Designing a nanobody against a DUF493 protein

The target is a DUF493 domain-containing protein from Nautilia sp., or possibly one domain of it. Its site spans strands rich in hydrophobic residues, a more polar helical surface and a loop near the N-terminus.

Target sequence: MEKNQEAKINYPCEWEFCVFGKDKEKLHDAIKECLPNHFDHKHSKSHKSFHSQKAKVIVNSEEERNELYKKLQEHPEVKFIL

Starting nanobody: QVQLVESGGGSVQPGGSLRLSCVVSGYTFSDLVVGWFRQVPGKGLEWVSGILPIVGYTYYADSVKGRFTISQDNAKNTVYLQMNSLKPEDTAMYYCAARDIYSRGPYYYDYWGKGTQVTVSS

This is the structural model for those sequences.
Amino acid sequence: MEKNQEAKINYPCEWEFCVFGKDKEKLHDAIKECLPNHFDHKHSKSHKSFHSQKAKVIVNSEEERNELYKKLQEHPEVKFIL
Amino acid sequence: QVQLVESGGGSVQPGGSLRLSCVVSGYTFSDLVVGWFRQVPGKGLEWVSGILPIVGYTYYADSVKGRFTISQDNAKNTVYLQMNSLKPEDTAMYYCAARDIYSRGPYYYDYWGKGTQVTVSS
């Protein structure tokens, strides 16, 4: 399968979400709400008009990773995710 | 129609360097996440590095950290991958790929280049 979008990932694994938002405190609360089992929550410095924060979770499957991504993406304080 | 055009591939000896370019057209550059993927024949795609042009954030696979540097030139809608200390295991077809910043995740890229070959051998 050529130009396959997915890299090979062995689950369970640590996954680090890097999320961007306009308000540090609201973004922090968004991560707590969306990722209740997160660890190593870090704040980054500002990137132009955005703040970034990182949090790790253990994900047991691609489906779980994608579910958490969608939960973050739908949160009003999260503007984009890496 | 979004286009991603890679260039800069070639043959080098181990320890050598190459710089890949990816020119993006047909999309607002700052709305994209741009990444490099590579593929050895008969194997699956491997994510190498990514950049988020809106803020200049860069990130890397563990296998290339310290050797590869991704960068951007917003005036040229171009992303670069500087590859130093190349090893035979870096031999692959290298693809530039992009996704809208609201796509499902870092591995769900909608736009792909045709690739540029990198060969590292003595």
């Amino acid at each position: 399968m050529e130009k396959n979008q997915e890299a090979k990932i062995n689950y369970p694994c640590e996954w680090e979400f890097c999320v961007f938002g306009k308000d540090k405190e609201k973004l922090h609360d968004a991560i707590k709400e969306c990722l209740p089992n997160h660890f190593d929550h870090k704040h980054s410095k500002s990137h132009k008009s955005f703040h970034s924060q990182k949090a790790k979770v253990i994900v047991n499957s691609e489906e779980e990773r994608n579910e958490l991504y969608k939960k973050l993406q739908e949160h009003p304080e999260v503007k984009f995710i890496l | 129609q979004v286009q991603l055009v890679e260039s800069g591939g070639g043959s080098v000896q181990p320890g050598g360097s190459l710089r890949l370019s990816c020119v993006v057209s047909g999309y607002t550059f700052s709305d994209l996440v741009v990444g490099w993927f590579r593929q050895v024949p008969g194997k699956g795609l491997e994510w190498v590095s990514g950049i988020l042009p809106i803020v200049g954030y860069t990130y890397y696979a563990d296998s290339v950290k310290g050797r590869f540097t991704i960068s951007q030139d917003n005036a040229k809608n171009t992303v670069y991958l500087q590859m130093n200390s190349l090893k035979p295991e870096d031999t692959a077809m290298y693809y530039c790929a992009a996704r809208d910043i609201y796509s499902r995740g870092p591995y769900y890229y909608d736009y792909w280049g045709k690739g540029t070959q990198v060969t590292v051998s003595s």

Both chains are numbered sequentially, not by an antibody scheme. All structures and effects on binding are computed, and none has been tested experimentally. Each step changes the baseline, the best binder so far.

Step 1. Problem: How do Ile101Leu and Tyr108Ile in CDR3 affect the starting binder? Solution: The pair is predicted to bind better and becomes the baseline. Leu101 still rests on target Phe80, while Ile108 gives up tyrosine's hydrogen bonds to target Glu6, Glu62, Arg65 and Asn66. The binder shifts, its Tyr102 reaching target Phe80 and its Arg104 forming a salt bridge with target Glu74, which may compensate.

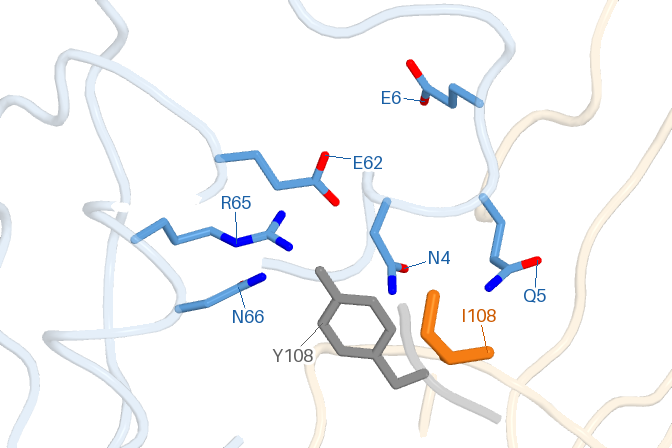
Tyr108Ile is shown with the old side chain gray, the new one orange and target residues, including Glu6, Glu62, Arg65 and Asn66, blue. Throughout, dashed lines are the polar contacts of just the one model drawn; the discussion ignores those that don't recur across predictions.

Step 2. Problem: What does Leu52Val in CDR2 do? Solution: It ranks worse and is dropped. The shorter side chain keeps target Phe80 and Leu82 but no longer reaches Phe20. Binder Tyr57 also loses target Cys18 and its hydrogen bond to target Lys54, suggesting a looser CDR2.

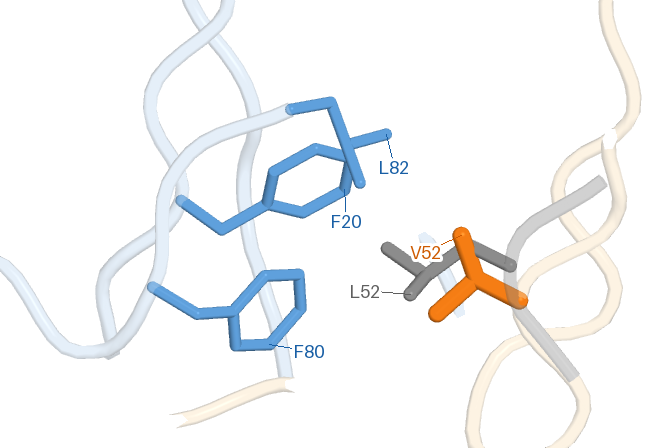
Leu52Val is shown with target Phe20, Phe80 and Leu82.

Step 3. Problem: What follows from Pro106His and Tyr107Asp in CDR3? Solution: The variant is predicted to bind worse, so the baseline stays. Binder Tyr107 lay against target Trp15, Arg65, Tyr69 and Leu82 and hydrogen-bonded to the Leu82 backbone. Aspartate offers only a salt bridge to Arg65, probably a poor trade for the ring, although position 106 also moves from target Asn66 to Tyr69 and Leu82.

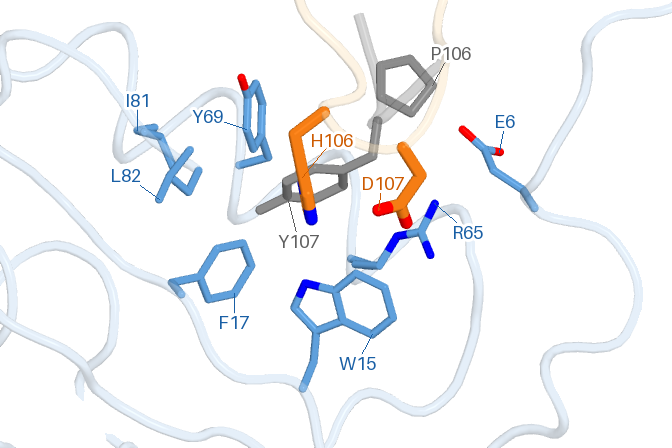
Pro106His and Tyr107Asp appear with target Trp15, Arg65, Tyr69 and Leu82.

Step 4. Problem: How do Ile54Leu in CDR2 and Gly105Arg in CDR3 fare? Solution: They are predicted to stabilize the complex and are carried forward. Binder position 54 moves from target Phe80 to Phe50, and in the shifted pose binder Arg99 hydrogen-bonds to the target Ile81 backbone. Position 105 has no consistent contact before or after, but neither change can be credited alone.

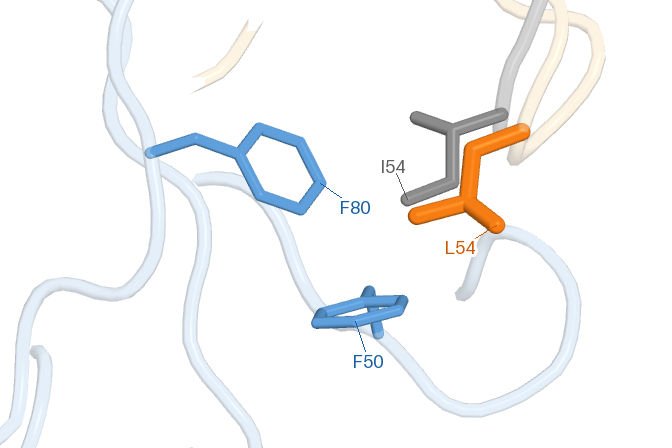
Ile54Leu is shown with target Phe50 and Phe80.

Step 5. Problem: What happens with Val55Met in CDR2 and Tyr109Lys in CDR3? Solution: The design ranks far worse and is discarded. Binder Val55 had touched target His47 and Phe50, and the binder's Tyr109 backbone had hydrogen-bonded to target Gln5. The variant cannot be placed reliably, so its contacts offer no explanation.

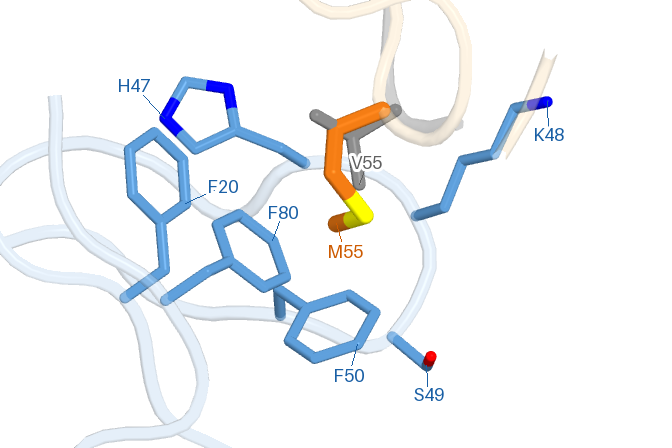
Val55Met is overlaid on the earlier pose, with target His47, Phe50 and Phe80.

Step 6. Problem: What do Leu101Val and Pro106Phe in CDR3 do? Solution: Predicted binding is far worse, and neither is kept. Val101 retains target Phe80, and Phe106 adds target Trp15 to proline's contact with Tyr69. However, binder Arg99 loses its bond to target Ile81 and binder Leu52 leaves target Phe20, so the altered loop may disturb the wider fit.

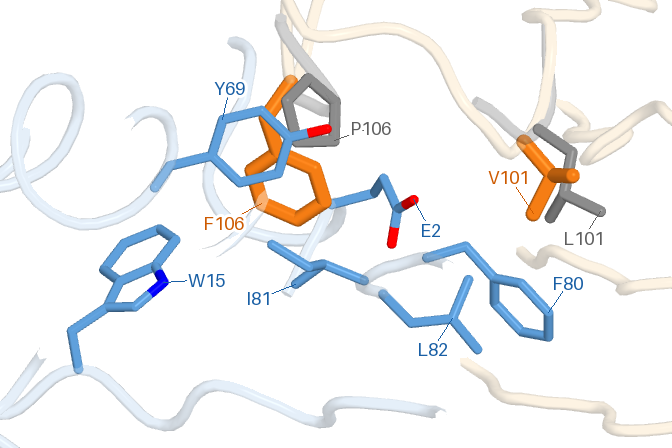
Leu101Val and Pro106Phe appear with target Trp15, Tyr69 and Phe80.

Step 7. Problem: How does Tyr59Leu in CDR2 compare with the baseline? Solution: It is predicted to destabilize the complex and is dropped. Both side chains touch target Leu82, but the broad ring may cover it better. The binder's Tyr109 backbone also loses its hydrogen bond to target Gln5.

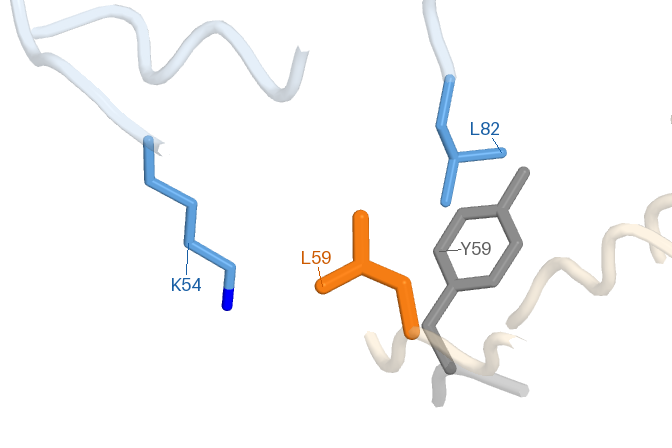
Tyr59Leu is shown with target Lys54 and Leu82.

Step 8. Problem: What is the effect of Ile108Phe in CDR3? Solution: It ranks about the same, and isoleucine stays. The ring gives up isoleucine's contact with target Met1 and finds no steady partner. Elsewhere, binder Pro106 gains target Asn66 and Lys70 while binder Arg99 loses its bond to target Ile81, so gains and losses may cancel.

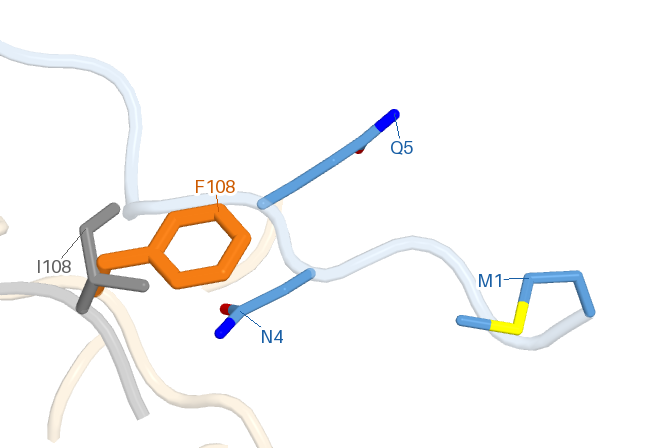
Ile108Phe is shown with target Met1, Asn4 and Gln5.

Step 9. Problem: What if Tyr59Leu comes with Asp110Met in CDR3? Solution: The pair ranks worse and is set aside. Leu59 keeps target Leu82, while position 110, which only grazed target Met1, has no lasting contact. Binder backbone bonds to target Gln5 and Gln73 disappear, and methionine does not rescue the change at 59.

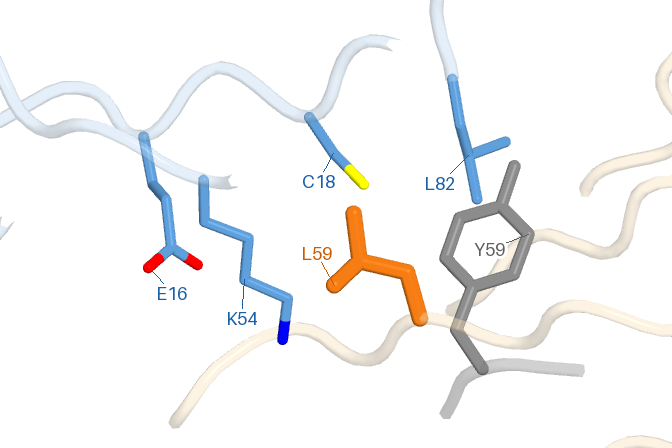
Tyr59Leu appears with target Glu16, Cys18, Lys54 and Leu82.

Step 10. Problem: What does Leu52Val do on the present baseline? Solution: It is predicted to bind better and is adopted. Valine lets go of target Phe20 and Phe80, keeping only Leu82, but the binder settles differently. Its Val33 reaches target Leu82, its Val55 meets target Phe80, and its Ser103 backbone hydrogen-bonds to target Tyr69. Since the same change ranks worse in step 2, the benefit appears to depend on binder Leu54, Arg105 or both.

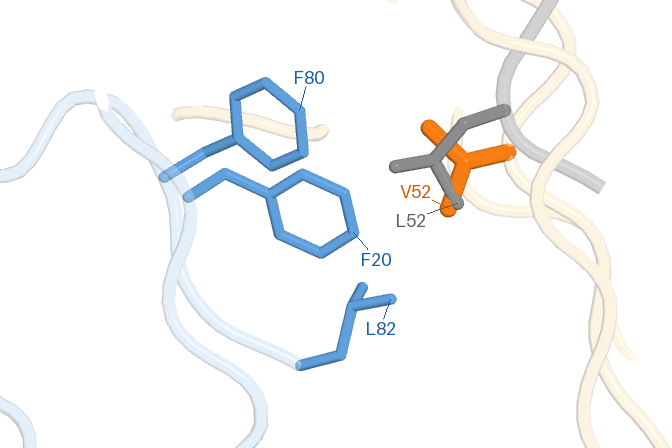
Leu52Val is drawn beside target Phe20, Phe80 and Leu82.

Step 11. Problem: How do Val52Leu and Leu54Met in CDR2 fare? Solution: They rank worse, leaving the baseline in place. Leu52 regains target Phe20 and Phe80, and Met54 keeps target Phe50. Yet binder Val55 loses Phe80, and CDR3 loses backbone bonds to target Tyr69 and Gln73. Extra bulk here may cost a better fit elsewhere.

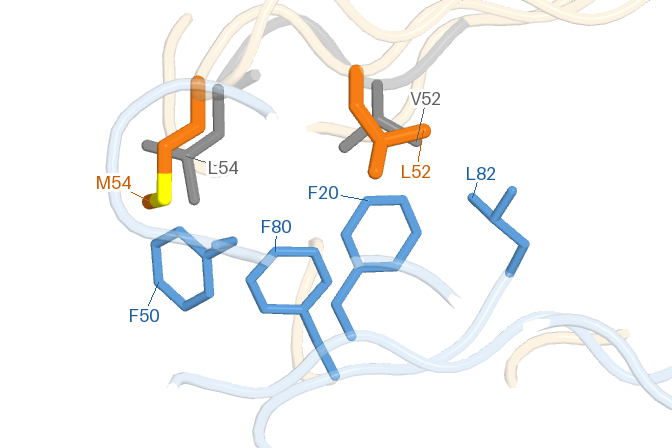
Val52Leu and Leu54Met appear with target Phe20, Phe50, Phe80 and Leu82.

Step 12. Problem: What results from Tyr59Lys in CDR2 and Ile108Ser in CDR3? Solution: They are predicted to destabilize the complex and are not kept. Position 59 leaves target Leu82 for Met1, and position 108 loses target Gln5. Binder Val33 also parts from Leu82, so poorer cover of that hydrophobic residue is a plausible cause.

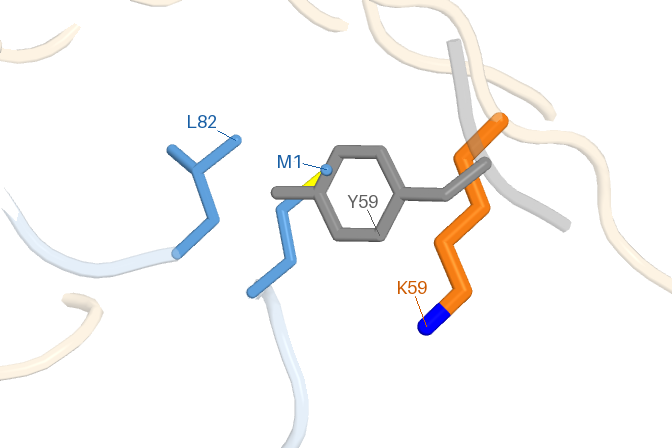
Tyr59Lys is shown with target Met1 and Leu82.

Step 13. Problem: What does Val33Asp in CDR1 do? Solution: Predicted binding is essentially unchanged, and valine stays. Aspartate only brushes target Leu82, against which valine packed. New hydrogen bonds from binder Leu45 to target Glu6, backbone to backbone, and from binder Arg99 to target Tyr69 may offset this and the loss of binder Ser103's bond to Tyr69.

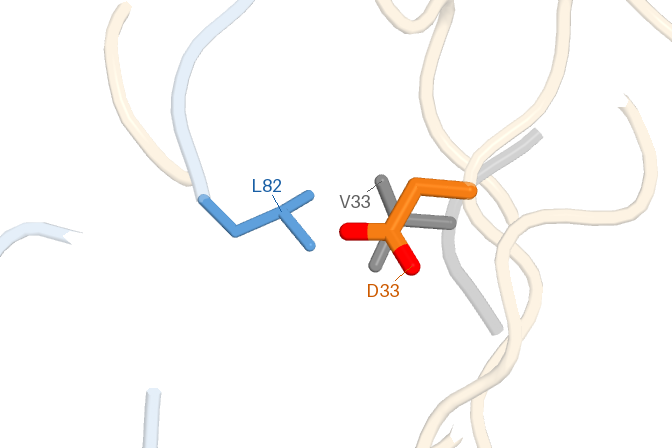
Val33Asp is shown with target Leu82.

Step 14. Problem: What about Tyr59Ile in CDR2 with Tyr102Ser in CDR3? Solution: The variant is predicted to bind worse and is dropped. Ile59 loses target Leu82. Ser102 preserves the backbone bond to target Gln73, which needs no ring, but loses the packing against target Phe80. Either missing aromatic contact could be responsible.

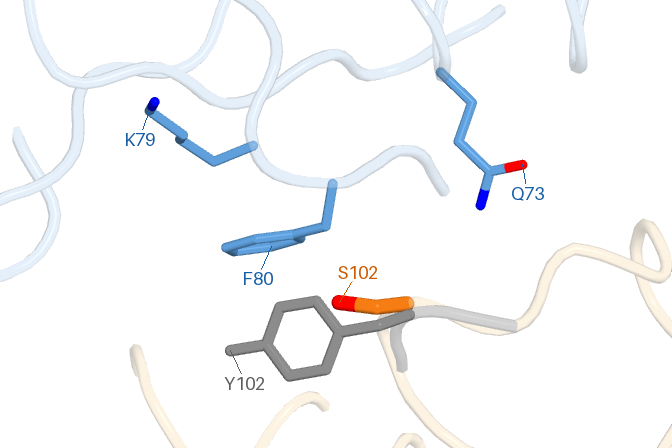
Tyr102Ser is shown with target Gln73, Lys79 and Phe80.

Step 15. Problem: How does Pro106Phe fare alone? Solution: It ranks worse, so proline remains. Phenylalanine keeps target Asn66 and Tyr69 and adds Trp15 and Arg65, but binder Tyr107 loses its hydrogen bond to Trp15 and its contact with Arg65. The new ring may compete with its neighbor, and the loop may miss proline's rigidity.

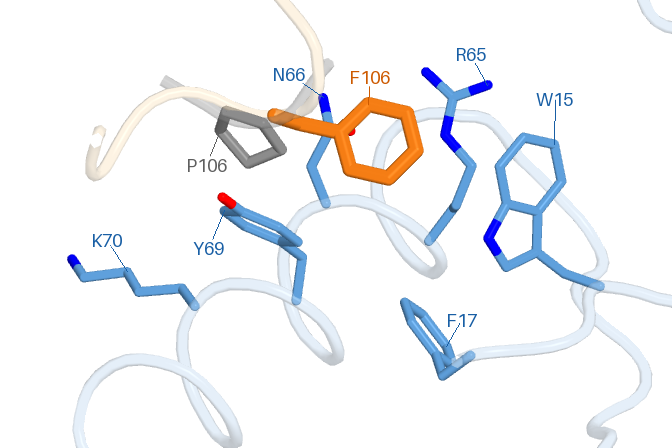
Pro106Phe appears with target Trp15, Arg65, Asn66 and Tyr69.

Step 16. Problem: What follows from Leu54Gly in CDR2 and Tyr109Arg in CDR3? Solution: The pair ranks far worse and is rejected. It removes side chains that rested on target Phe50 and Asn4, respectively. No dependable model of the complex emerges, so the cause remains open.

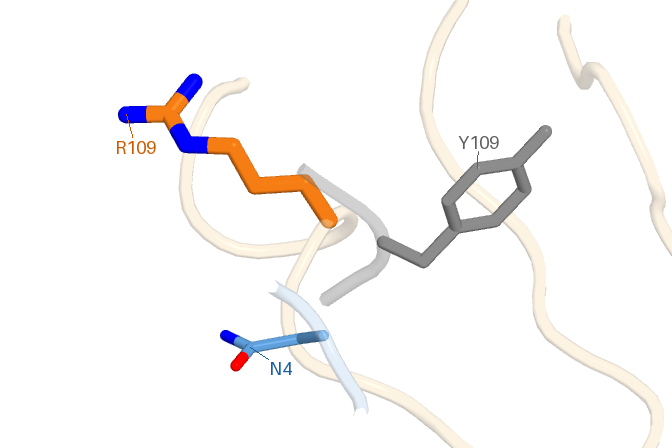
Tyr109Arg is overlaid on the earlier pose, with target Asn4.

Step 17. Problem: What do Pro106Ser and Ile108Leu in CDR3 do? Solution: They are predicted to destabilize the complex greatly, and the baseline holds. Ser106 keeps target Tyr69 but loses Asn66, and Leu108 loses target Gln5. These small losses hardly explain so large an effect; a more flexible loop without proline might.

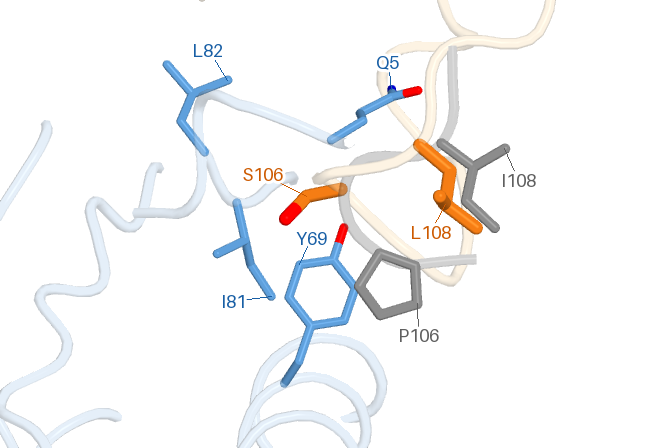
Pro106Ser and Ile108Leu appear with target Gln5, Tyr69, Ile81 and Leu82, the old binder overlaid on the new pose.

Step 18. Problem: How do Leu54Arg in CDR2 and Pro106Gln in CDR3 fare? Solution: The variant is predicted to bind far worse and is discarded. Arg54 only skims target Phe50, where leucine packed, and lies near the like-charged target Lys48. Gln106 loses target Asn66, while binder Tyr107 loses target Tyr69 and its bond to the target Leu82 backbone. Both loops may contribute.

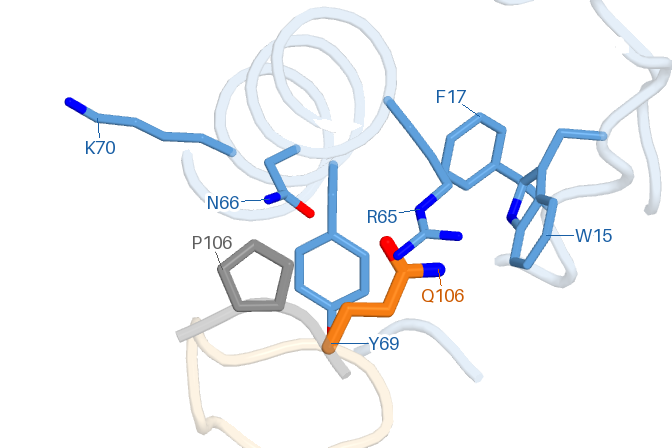
Pro106Gln is shown with target Trp15, Arg65, Asn66 and Tyr69.

The best design comes from step 10 and carries Leu52Val, Ile54Leu, Ile101Leu, Gly105Arg and Tyr108Ile. It ranks far better than the start, and its interface is predicted with confidence.

Final nanobody: QVQLVESGGGSVQPGGSLRLSCVVSGYTFSDLVVGWFRQVPGKGLEWVSGIVPLVGYTYYADSVKGRFTISQDNAKNTVYLQMNSLKPEDTAMYYCAARDLYSRRPYIYDYWGKGTQVTVSS

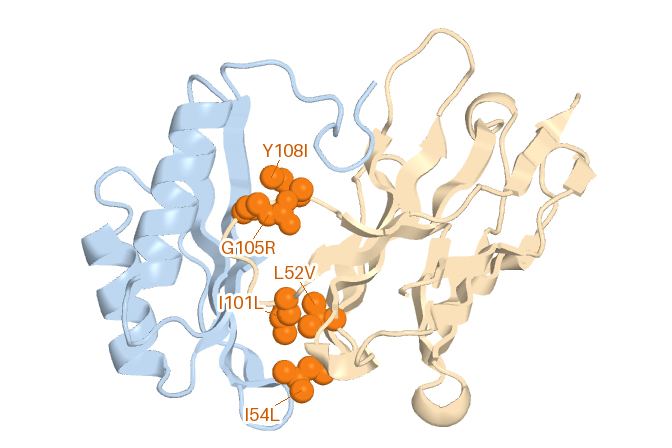
The final complex shows the target in pale blue and the binder in pale orange, with side chains that differ from the start as orange spheres.

The predictions favor hydrophobic cover for the target's strands. Binder Val52 and Tyr59 meet target Leu82, binder Leu54 and Val55 meet target Phe50, and binder Val55, Leu101 and Tyr102 meet target Phe80. Two binder tyrosines combine broad packing with hydrogen bonds: Tyr57 bonds to target Lys54, and Tyr107 to target Trp15 and the Leu82 backbone. Along the helix, the models favor binder Pro106 and backbone bonds from binder positions 102 and 103 to target Tyr69 and Gln73.

The predictions disfavor replacing binder Tyr59 or Pro106. They also argue against losing the binder's rings at 102, 107 and 109, or placing glycine or arginine at 54, though that evidence comes only from paired changes. Aspartate at 33 and phenylalanine at 108 are tolerated without gain, and the preferred size at 52 depends on the rest of the binder. Extra contacts at one residue are not favored when they displace those of its neighbors.